# Fitting a nanobody to a cupin domain

A tryptophan sits in a loop near the start of our target, a cupin domain-containing protein, with another just two residues along. The site they belong to mixes such aromatic rings with prolines and acidic side chains.

The target sequence is: MVDDSSDWPWPQSLDAVTAAPDSHIVLMENEQVRVVEVVILPGEKEPMHTHRWPSVMLVDRAARIRYYDEDENVAFESPEREANETAERSPPETEWMEPEPPHAVENIDTIPYHALRVELKNG

The starting nanobody is: EVQLVESGGGLVQPGGSLRLSCAASGFTFSKSDYIHWVRRAPGKGEELVARIYLFNGKTYYADSVKGRFTISADISKNTAYLQMNSLRVEDTAVYYCARGFPGRQNLVRLSDFGHWGQGTLVTVSS

Computed backbone of the complex, before any changes:
Amino acid sequence: MVDDSSDWPWPQSLDAVTAAPDSHIVLMENEQVRVVEVVILPGEKEPMHTHRWPSVMLVDRAARIRYYDEDENVAFESPEREANETAERSPPETEWMEPEPPHAVENIDTIPYHALRVELKNG
Amino acid sequence: EVQLVESGGGLVQPGGSLRLSCAASGFTFSKSDYIHWVRRAPGKGEELVARIYLFNGKTYYADSVKGRFTISADISKNTAYLQMNSLRVEDTAVYYCARGFPGRQNLVRLSDFGHWGQGTLVTVSS
Repeated sequence: MVDDSSDWPWPQSLDAVTAAPDSHIVLMENEQVRVVEVVILPGEKEPMHTHRWPSVMLVDRAARIRYYDEDENVAFESPEREANETAERSPPETEWMEPEPPHAVENIDTIPYHALRVELKNG
Repeated sequence: EVQLVESGGGLVQPGGSLRLSCAASGFTFSKSDYIHWVRRAPGKGEELVARIYLFNGKTYYADSVKGRFTISADISKNTAYLQMNSLRVEDTAVYYCARGFPGRQNLVRLSDFGHWGQGTLVTVSS
């Protein structure tokens, strides 16, 4: 059985803003929230990191990605675009994100990946 | 080769039960995985039936199956399950297991997943 735990088993050194600082920029922080800007440039792969708090994530520039799980296996890879598709911006997408164990995202597209992540410290 | 293989489908009368299995091979389920069950019924598109996040065990169920179906996973057996109780004729469909990931946990269309199985047919008929 996989169950949610009040304990977080990974160290602070694997927190996203510490372990992947080039792609996770803190925009503001207080006792309730931490707002993080997520930017992954074309061809770049994040170091392995965690997200300990649940969050609301607004993706305003989706890009083709490769998602690596904690064992560094590829769990997902965006398909190539069709010949008649463009890398135009889509409308922003908003998702609820559960806490995430170690993972890394690689931008395999020609445009930057951009998102905002509002982490809920009491969430 | 990465594969998901569904099993446990068959013919059952209304009110009956079935347990579907989804075995992974060529990879090991990890805590960052979501496992989805998606079904295709005749004359309908794909419907997300249930989903589980392996890290914390949180689940989602479509309203049409809530209270009747239970998704679970046993990471040590590299297998996910869908327990289907109180089956109705409307549950007749091919059931697919799919591997999801964080940030796209509401996916429904099978072609949007990285990996999904060939499906197992469930027929509920009196």

Every structure here is predicted, and every verdict on binding is computed from those models rather than measured.

At the outset, the nanobody's CDR1 loop meets target Asp69 and Glu70. CDR2 lies against target Trp8, Trp10 and the loop from Glu98 to Pro101, while CDR3 reaches the strands bearing target Tyr67, Phe76 and Trp96. Each variant mutates the working design, meaning the best nanobody so far, and is compared with it. Residues belong to the nanobody unless marked as the target's.

## Phe55 to Val, Gly103 to Lys and Gln105 to His

What happens when a smaller side chain in CDR2 accompanies two CDR3 mutations? Predicted binding is greatly reduced. In the starting design, Phe55 nestles among target Trp8, Trp10, Pro99 and Pro101, Gly103 grazes target Glu95 and Met97, and Gln105 hydrogen-bonds to the backbone of target Trp96. The variant cannot be placed reliably, so its contacts are unknown and no single mutation can be blamed.

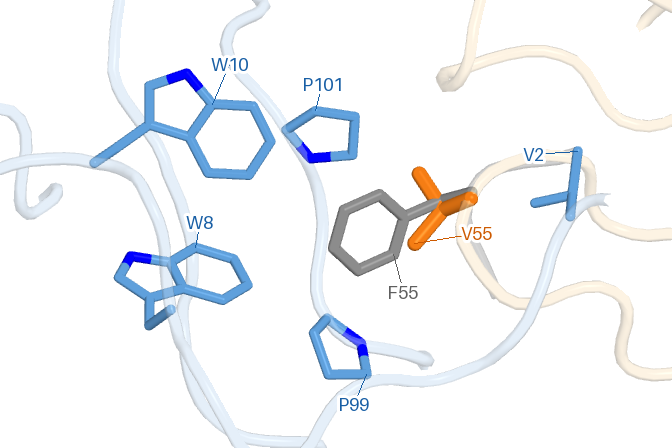
Phe55 to Val, overlaid on the earlier pose near target Trp8, Trp10, Pro99 and Pro101, with the old side chain gray, the new one orange and target residues blue. Throughout, dashed lines are the polar contacts of just the one model drawn; only those that persist from model to model count as bonds in the text.

## Pro102 to Leu

How does leucine compare with proline in CDR3? The variant is a poorer predicted binder. Both residues rest against target Tyr67 and Glu100. Elsewhere, Arg104 gains a salt bridge to target Glu95, while Ser30 loses its packing against target Asp69. These contacts give no clear explanation, though proline's rigidity may help shape the loop.

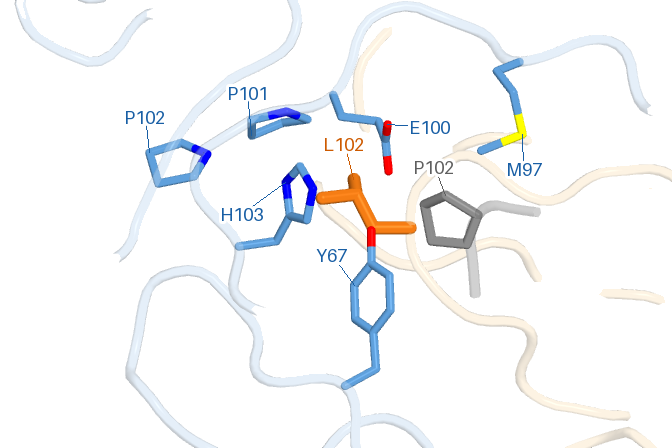
Pro102 to Leu, beside target Tyr67, Met97 and Glu100.

## Ser32 to Thr, Gly103 to Ser and Asp112 to Glu

What comes of slightly enlarging three residues at the fringe? Predicted binding is essentially unchanged, and the starting design stays. Thr32 firms up serine's faint contacts with target Tyr67, Asp69 and Pro101, but Asn106 loses its hydrogen bond to target Glu95. Positions 103 and 112 still only skim the surface.

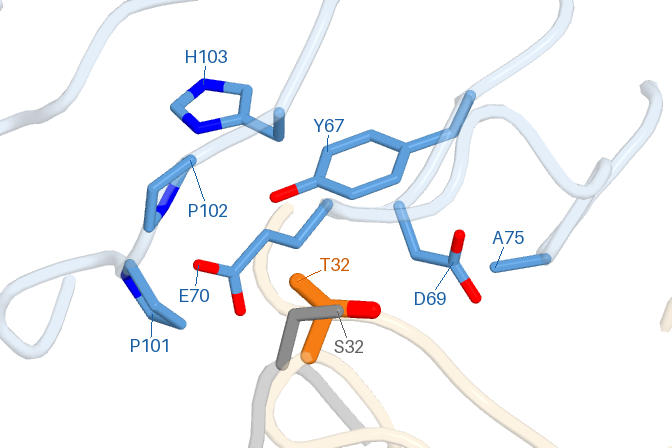
Ser32 to Thr, near target Tyr67, Asp69, Glu70 and Pro101.

## Lys31 to Arg

Does it matter which positive side chain occupies position 31? Predicted binding is improved with arginine, and this variant becomes the working design. Lys31 makes a backbone hydrogen bond to target Glu70, whereas Arg31 forms a salt bridge with that glutamate and leans on target Trp10. Arginine's flat, charged tip plausibly suits a spot where an acid neighbours an aromatic ring. The gain comes even though Arg99 loses its salt bridge to target Asp69.

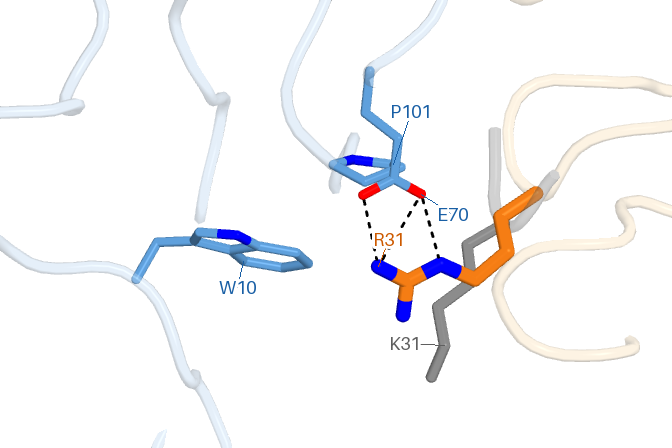
Lys31 to Arg, with target Trp10, Glu70 and Pro101.

## Phe55 to Tyr, Lys58 to Val and Arg99 to Tyr

What if one ring gains a hydroxyl while two positive charges go? This is a much poorer predicted binder. Tyr55 keeps most of phenylalanine's contacts and adds a hydrogen bond to the backbone of target Asp7. Val58 still touches target Glu98 but cannot form lysine's salt bridge, and Tyr99 only brushes target Ala75, where arginine sits snugly. Phe101 also loses contact with target Ile65 and Phe76. Removing positive charge near an acidic surface may contribute, but the effects cannot be separated.

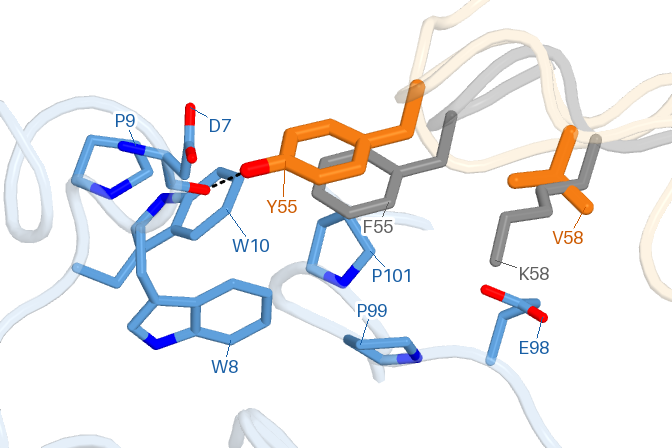
Phe55 to Tyr and Lys58 to Val, with target Asp7, Trp8, Trp10 and Glu98.

## Tyr53 to Arg

How does arginine fare in place of a CDR2 tyrosine? It is expected to hurt badly. Tyr53 lies along target Glu98 and hydrogen-bonds to the backbone of target Pro99, and with arginine no dependable binding arrangement emerges. The ring and hydroxyl apparently provide a fit that positive charge cannot replace, even beside a glutamate.

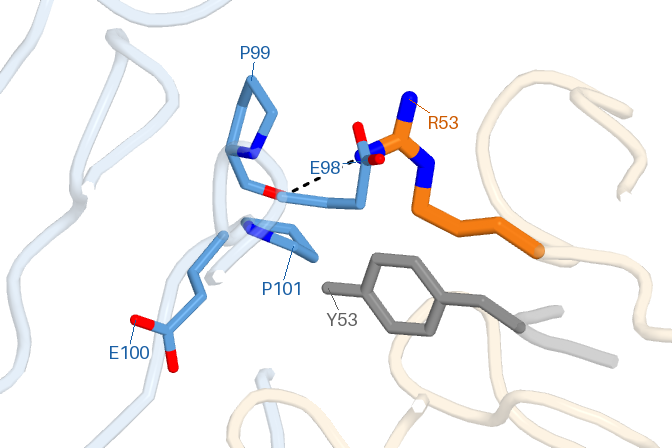
Tyr53 to Arg, by target Glu98, Pro99, Glu100 and Pro101.

## Pro102 to Arg, Asn106 to Gly and Phe113 to Tyr

What follows when CDR3 gains a charge, a glycine and a tyrosine? Predicted binding is reduced. Arg102 exchanges proline's contacts with target Tyr67 and Glu100 for contact with target Met97 and a salt bridge to target Glu95. Gly106 drops asparagine's hydrogen bond to that glutamate, and Tyr113 loses a faint touch on target Phe76. Gln105 also loses its bond to the backbone of target Trp96, suggesting that the loop shifts.

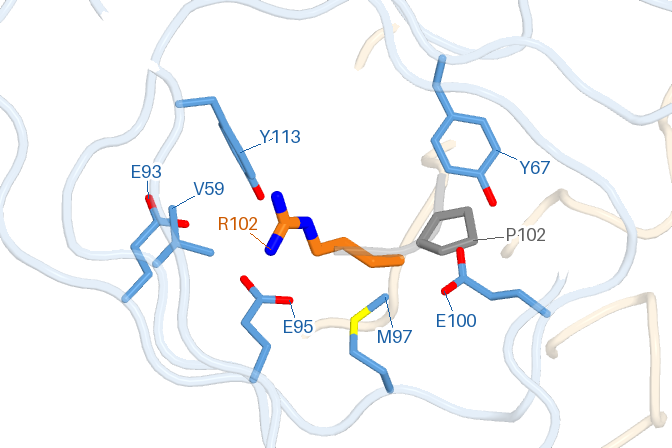
Pro102 to Arg, among target Tyr67, Glu95, Met97 and Glu100.

## Gly114 to Asp

What does an acidic side chain do near the end of CDR3? It is expected to hurt. Glycine hardly reaches target Phe76, while Asp114 presses against target Phe76 and Glu77 and hydrogen-bonds to the latter's backbone. However, Ser30, Pro102 and Asn106 all lose contacts. Those losses, or repulsion from target Glu77, may outweigh the local gains.

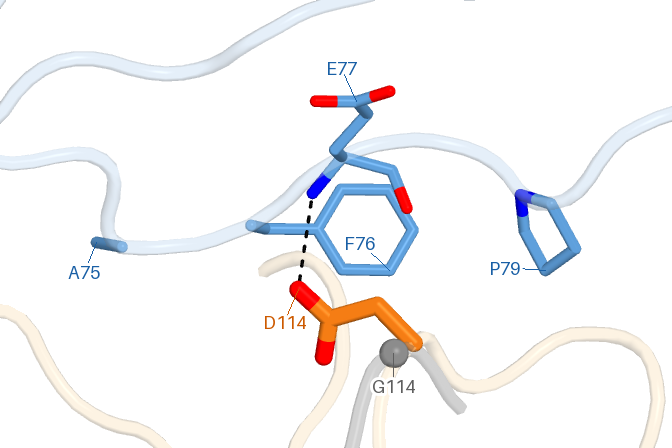
Gly114 to Asp, alongside target Ala75, Phe76 and Glu77.

## Tyr34 to Phe, Gln105 to Pro and Asn106 to Tyr

How does the interface respond when three residues become more hydrophobic? The result is a poorer predicted binder. Pro105 touches target Met97 and Tyr106 touches target Trp96, replacing hydrogen bonds to the target's Trp96 backbone and Glu95, respectively. Position 34 stays in marginal contact with target Glu98. The new packing may not repay the lost polar bonds.

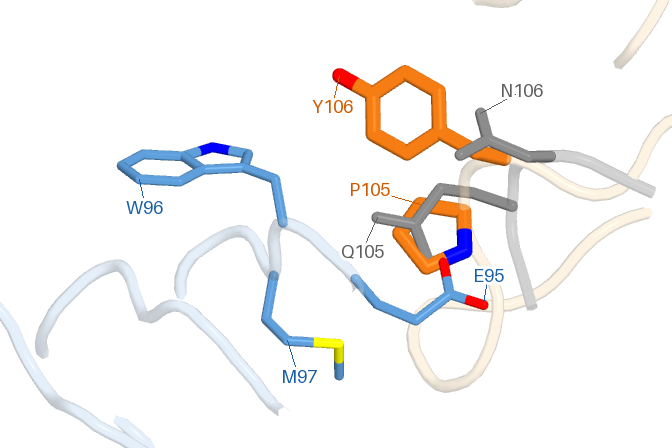
Gln105 to Pro and Asn106 to Tyr, with target Glu95, Trp96 and Met97.

## Arg31 to Tyr, Phe55 to Lys and Pro102 to Leu

What results from one mutation in each binding loop? Predicted binding is sharply reduced. The original residues span the site, with Arg31 at target Glu70, Phe55 at target Trp8 and Trp10, and Pro102 at target Tyr67. The variant has no trustworthy modelled position to compare. Leu102 is already unfavorable alone, and the other mutations may add to its cost.

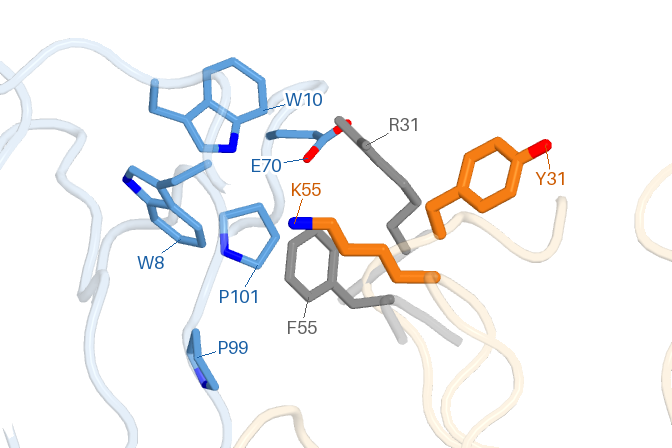
Phe55 to Lys and Arg31 to Tyr, near target Trp8, Trp10 and Glu70.

## Phe101 to Trp

What difference does a larger ring make at position 101? It gives a better predicted binder, which becomes the working design. Trp101 meets the same target residues as phenylalanine: Ile65, Tyr67 and Phe76. Its broader face probably covers this hydrophobic patch more fully. Nearby, Arg104 gains a salt bridge to target Glu95, and Gln105 settles against target Trp96.

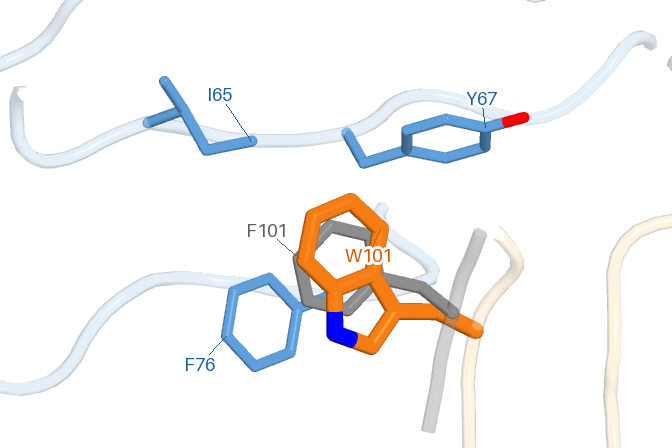
Phe101 to Trp, with target Ile65, Tyr67 and Phe76.

## Asn56 to Gly, Arg104 to Gln and Gly114 to Leu

What is the balance when two polar side chains shrink and a hydrophobic one appears? Predicted binding is improved, and all three mutations join the working design. Gly56 gives up a hydrogen bond to target Glu98, and Gln104 gives up salt bridges to target Glu93 and Glu95. Leu114 lies across target Val74, Phe76 and Glu77, where glycine has no lasting contact. Unlike aspartate, it fills this space without adding negative charge. That is a plausible source of the gain, although no variant isolates it.

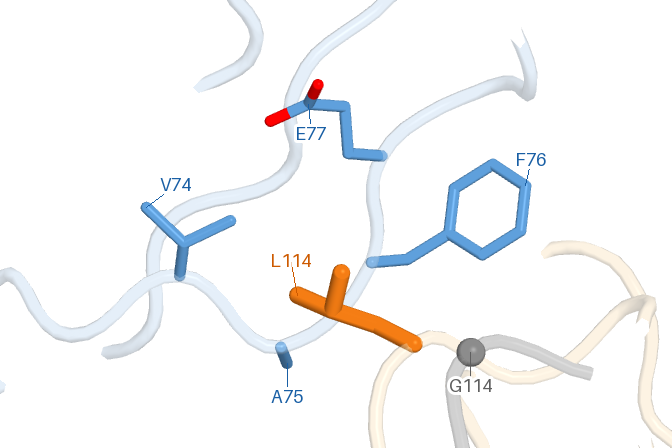
Gly114 to Leu, beside target Val74, Phe76 and Glu77.

## Asp112 to Arg

What does reversing a charge at the edge of the interface do? It is expected to hurt. Either residue merely grazes target Phe76, so the contacts do not explain the result. An acidic target evidently does not reward every added positive charge.

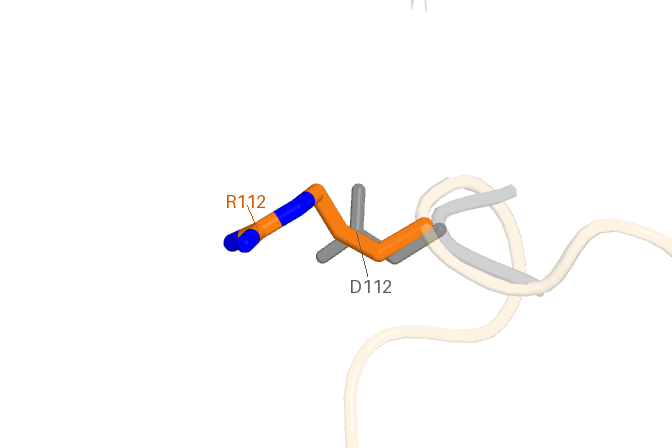
Asp112 to Arg, with no target residue near enough to be drawn.

## Arg31 to Lys, Trp101 to Phe and Leu114 to Gly

What if three positions return to their starting residues? The variant is a far poorer predicted binder. Lys31 lacks arginine's salt bridge to target Glu70 and its contact with target Trp10. Phe101 offers the same target patch a smaller ring, and Gly114 retains only a trace of leucine's contact with target Phe76. Each reversal may contribute.

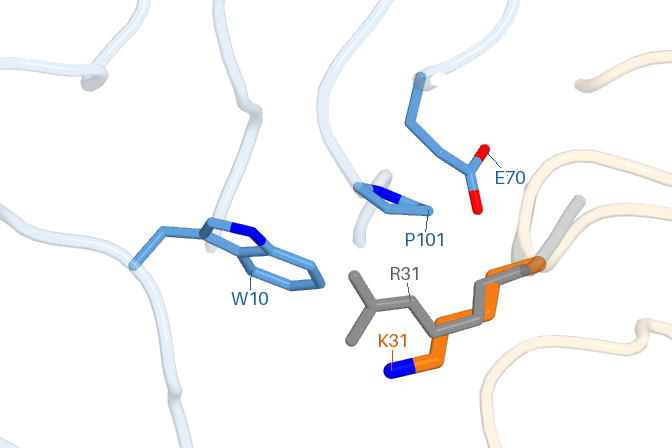
Arg31 to Lys, near target Trp10, Glu70 and Pro101.

## Tyr53 to Arg, Phe55 to Leu and Gln105 to Asn

How does the design fare with two CDR2 rings replaced and a CDR3 amide shortened? Predicted binding is greatly reduced. In the working design, Tyr53 and Phe55 engage the target's proline-rich loop and tryptophan pair, while Gln105 bonds to target Glu95 and Trp96. The variant's placement is too uncertain to read contacts from. Arg53 alone has a similar effect, so we learn little about the other two mutations.

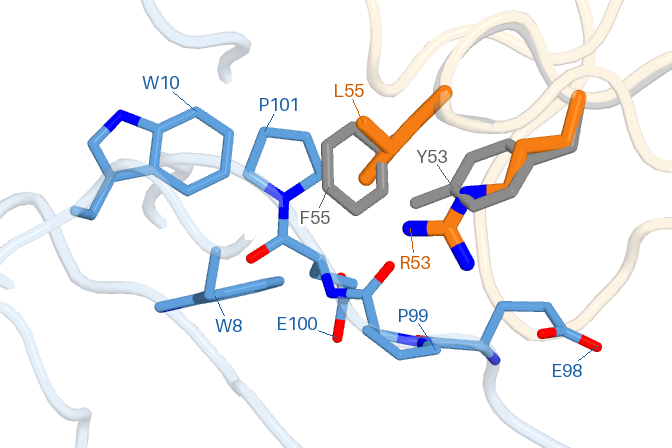
Phe55 to Leu and Tyr53 to Arg, overlaid on the earlier pose with target Trp8, Trp10, Glu98 and Pro99.

## Trp101 to Leu

How does a branched hydrophobic side chain compare with tryptophan? It is expected to hurt considerably. Leu101 still touches target Tyr67 and Phe76 but no longer reaches target Ile65, and Arg31 and Ser32 lose their packing against target Pro101. Contacts gained elsewhere do not compensate, suggesting that this patch needs size as well as hydrophobicity.

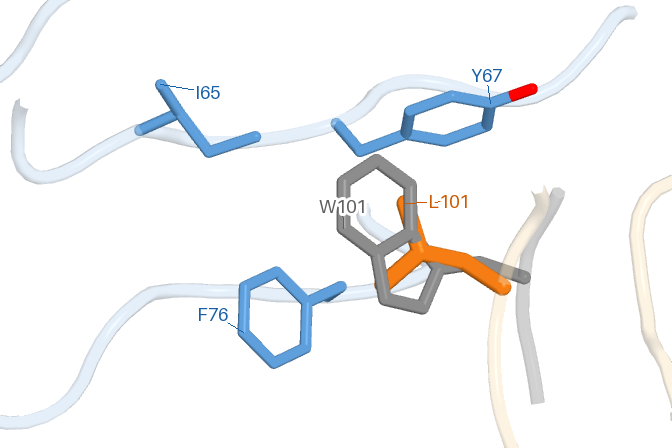
Trp101 to Leu, beside target Ile65, Tyr67 and Phe76.

## Gln105 to Tyr

What happens when a ring replaces the amide at position 105? The variant is a much poorer predicted binder. Gln105 hydrogen-bonds through its own backbone to target Glu95, and also bonds to the backbone of target Trp96. Tyr105 simply rests against that tryptophan, while Arg31 and Leu114 lose some packing. This target strand appears to need a hydrogen-bonding partner, in keeping with the earlier Pro105 variant.

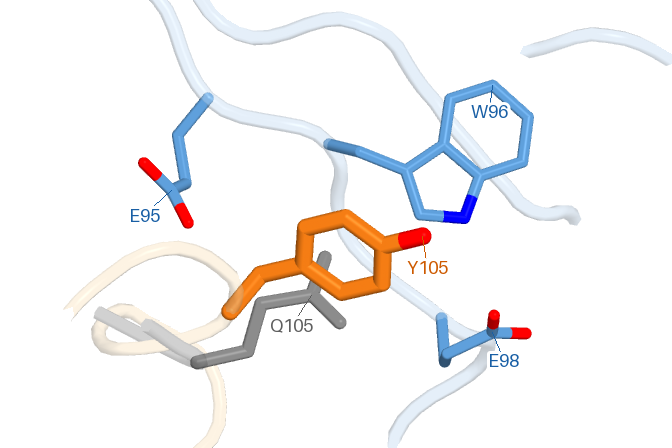
Gln105 to Tyr, with target Glu95, Trp96 and Glu98.

## Trp101 to Phe

What does restoring phenylalanine do on its own? Predicted binding is strongly reduced. Phe101 still meets target Ile65, Tyr67 and Phe76, while Leu114 loses contact with target Glu77 and Asn106 regains its hydrogen bond to target Glu95. Since both rings have the same partners, the difference probably lies in how fully each covers them. This mutation could also account for much of the loss in the triple reversal.

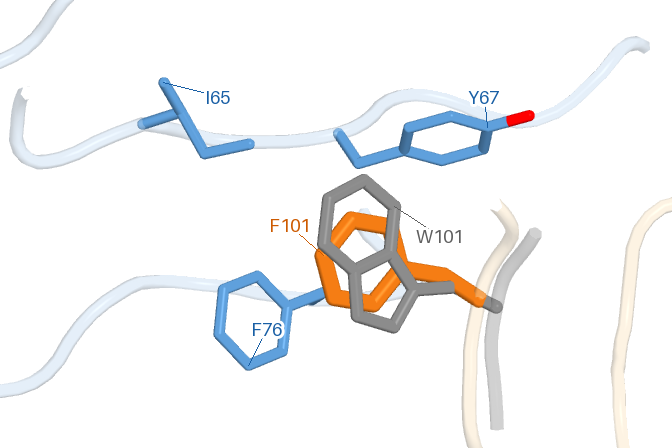
Trp101 to Phe, among target Ile65, Tyr67 and Phe76.

## What the target asks of a binder

The best design overall carries Lys31 to Arg, Asn56 to Gly, Phe101 to Trp, Arg104 to Gln and Gly114 to Leu. It is a far better predicted binder than the start, and its interface is modelled with confidence.

Its sequence is: EVQLVESGGGLVQPGGSLRLSCAASGFTFSRSDYIHWVRRAPGKGEELVARIYLFGGKTYYADSVKGRFTISADISKNTAYLQMNSLRVEDTAVYYCARGWPGQQNLVRLSDFLHWGQGTLVTVSS

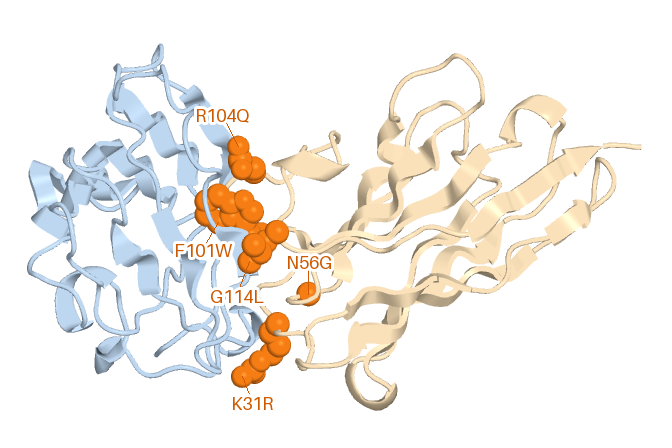
The whole final complex, with the target pale blue, the nanobody pale orange and side chains that differ from the start as orange spheres.

The predictions favor tryptophan at position 101, over target Ile65, Tyr67 and Phe76, and arginine at 31, between target Trp10 and Glu70. They also favor keeping Tyr53 and Gln105, which hydrogen-bond to the target's backbone, and Pro102 against target Tyr67. Support is less direct for Phe55 at the target's tryptophan pair, Lys58 at target Glu98 and Leu114 across target Val74 and Phe76, because these residues are only introduced or removed alongside other mutations.

The same predictions argue against a smaller side chain at 101, arginine at 53 or 112, aspartate at 114, and trading the hydrogen bonds at 105 for packing. Acidic as this site is, they favor a close hydrophobic fit and well-placed hydrogen bonds over simply adding positive charge.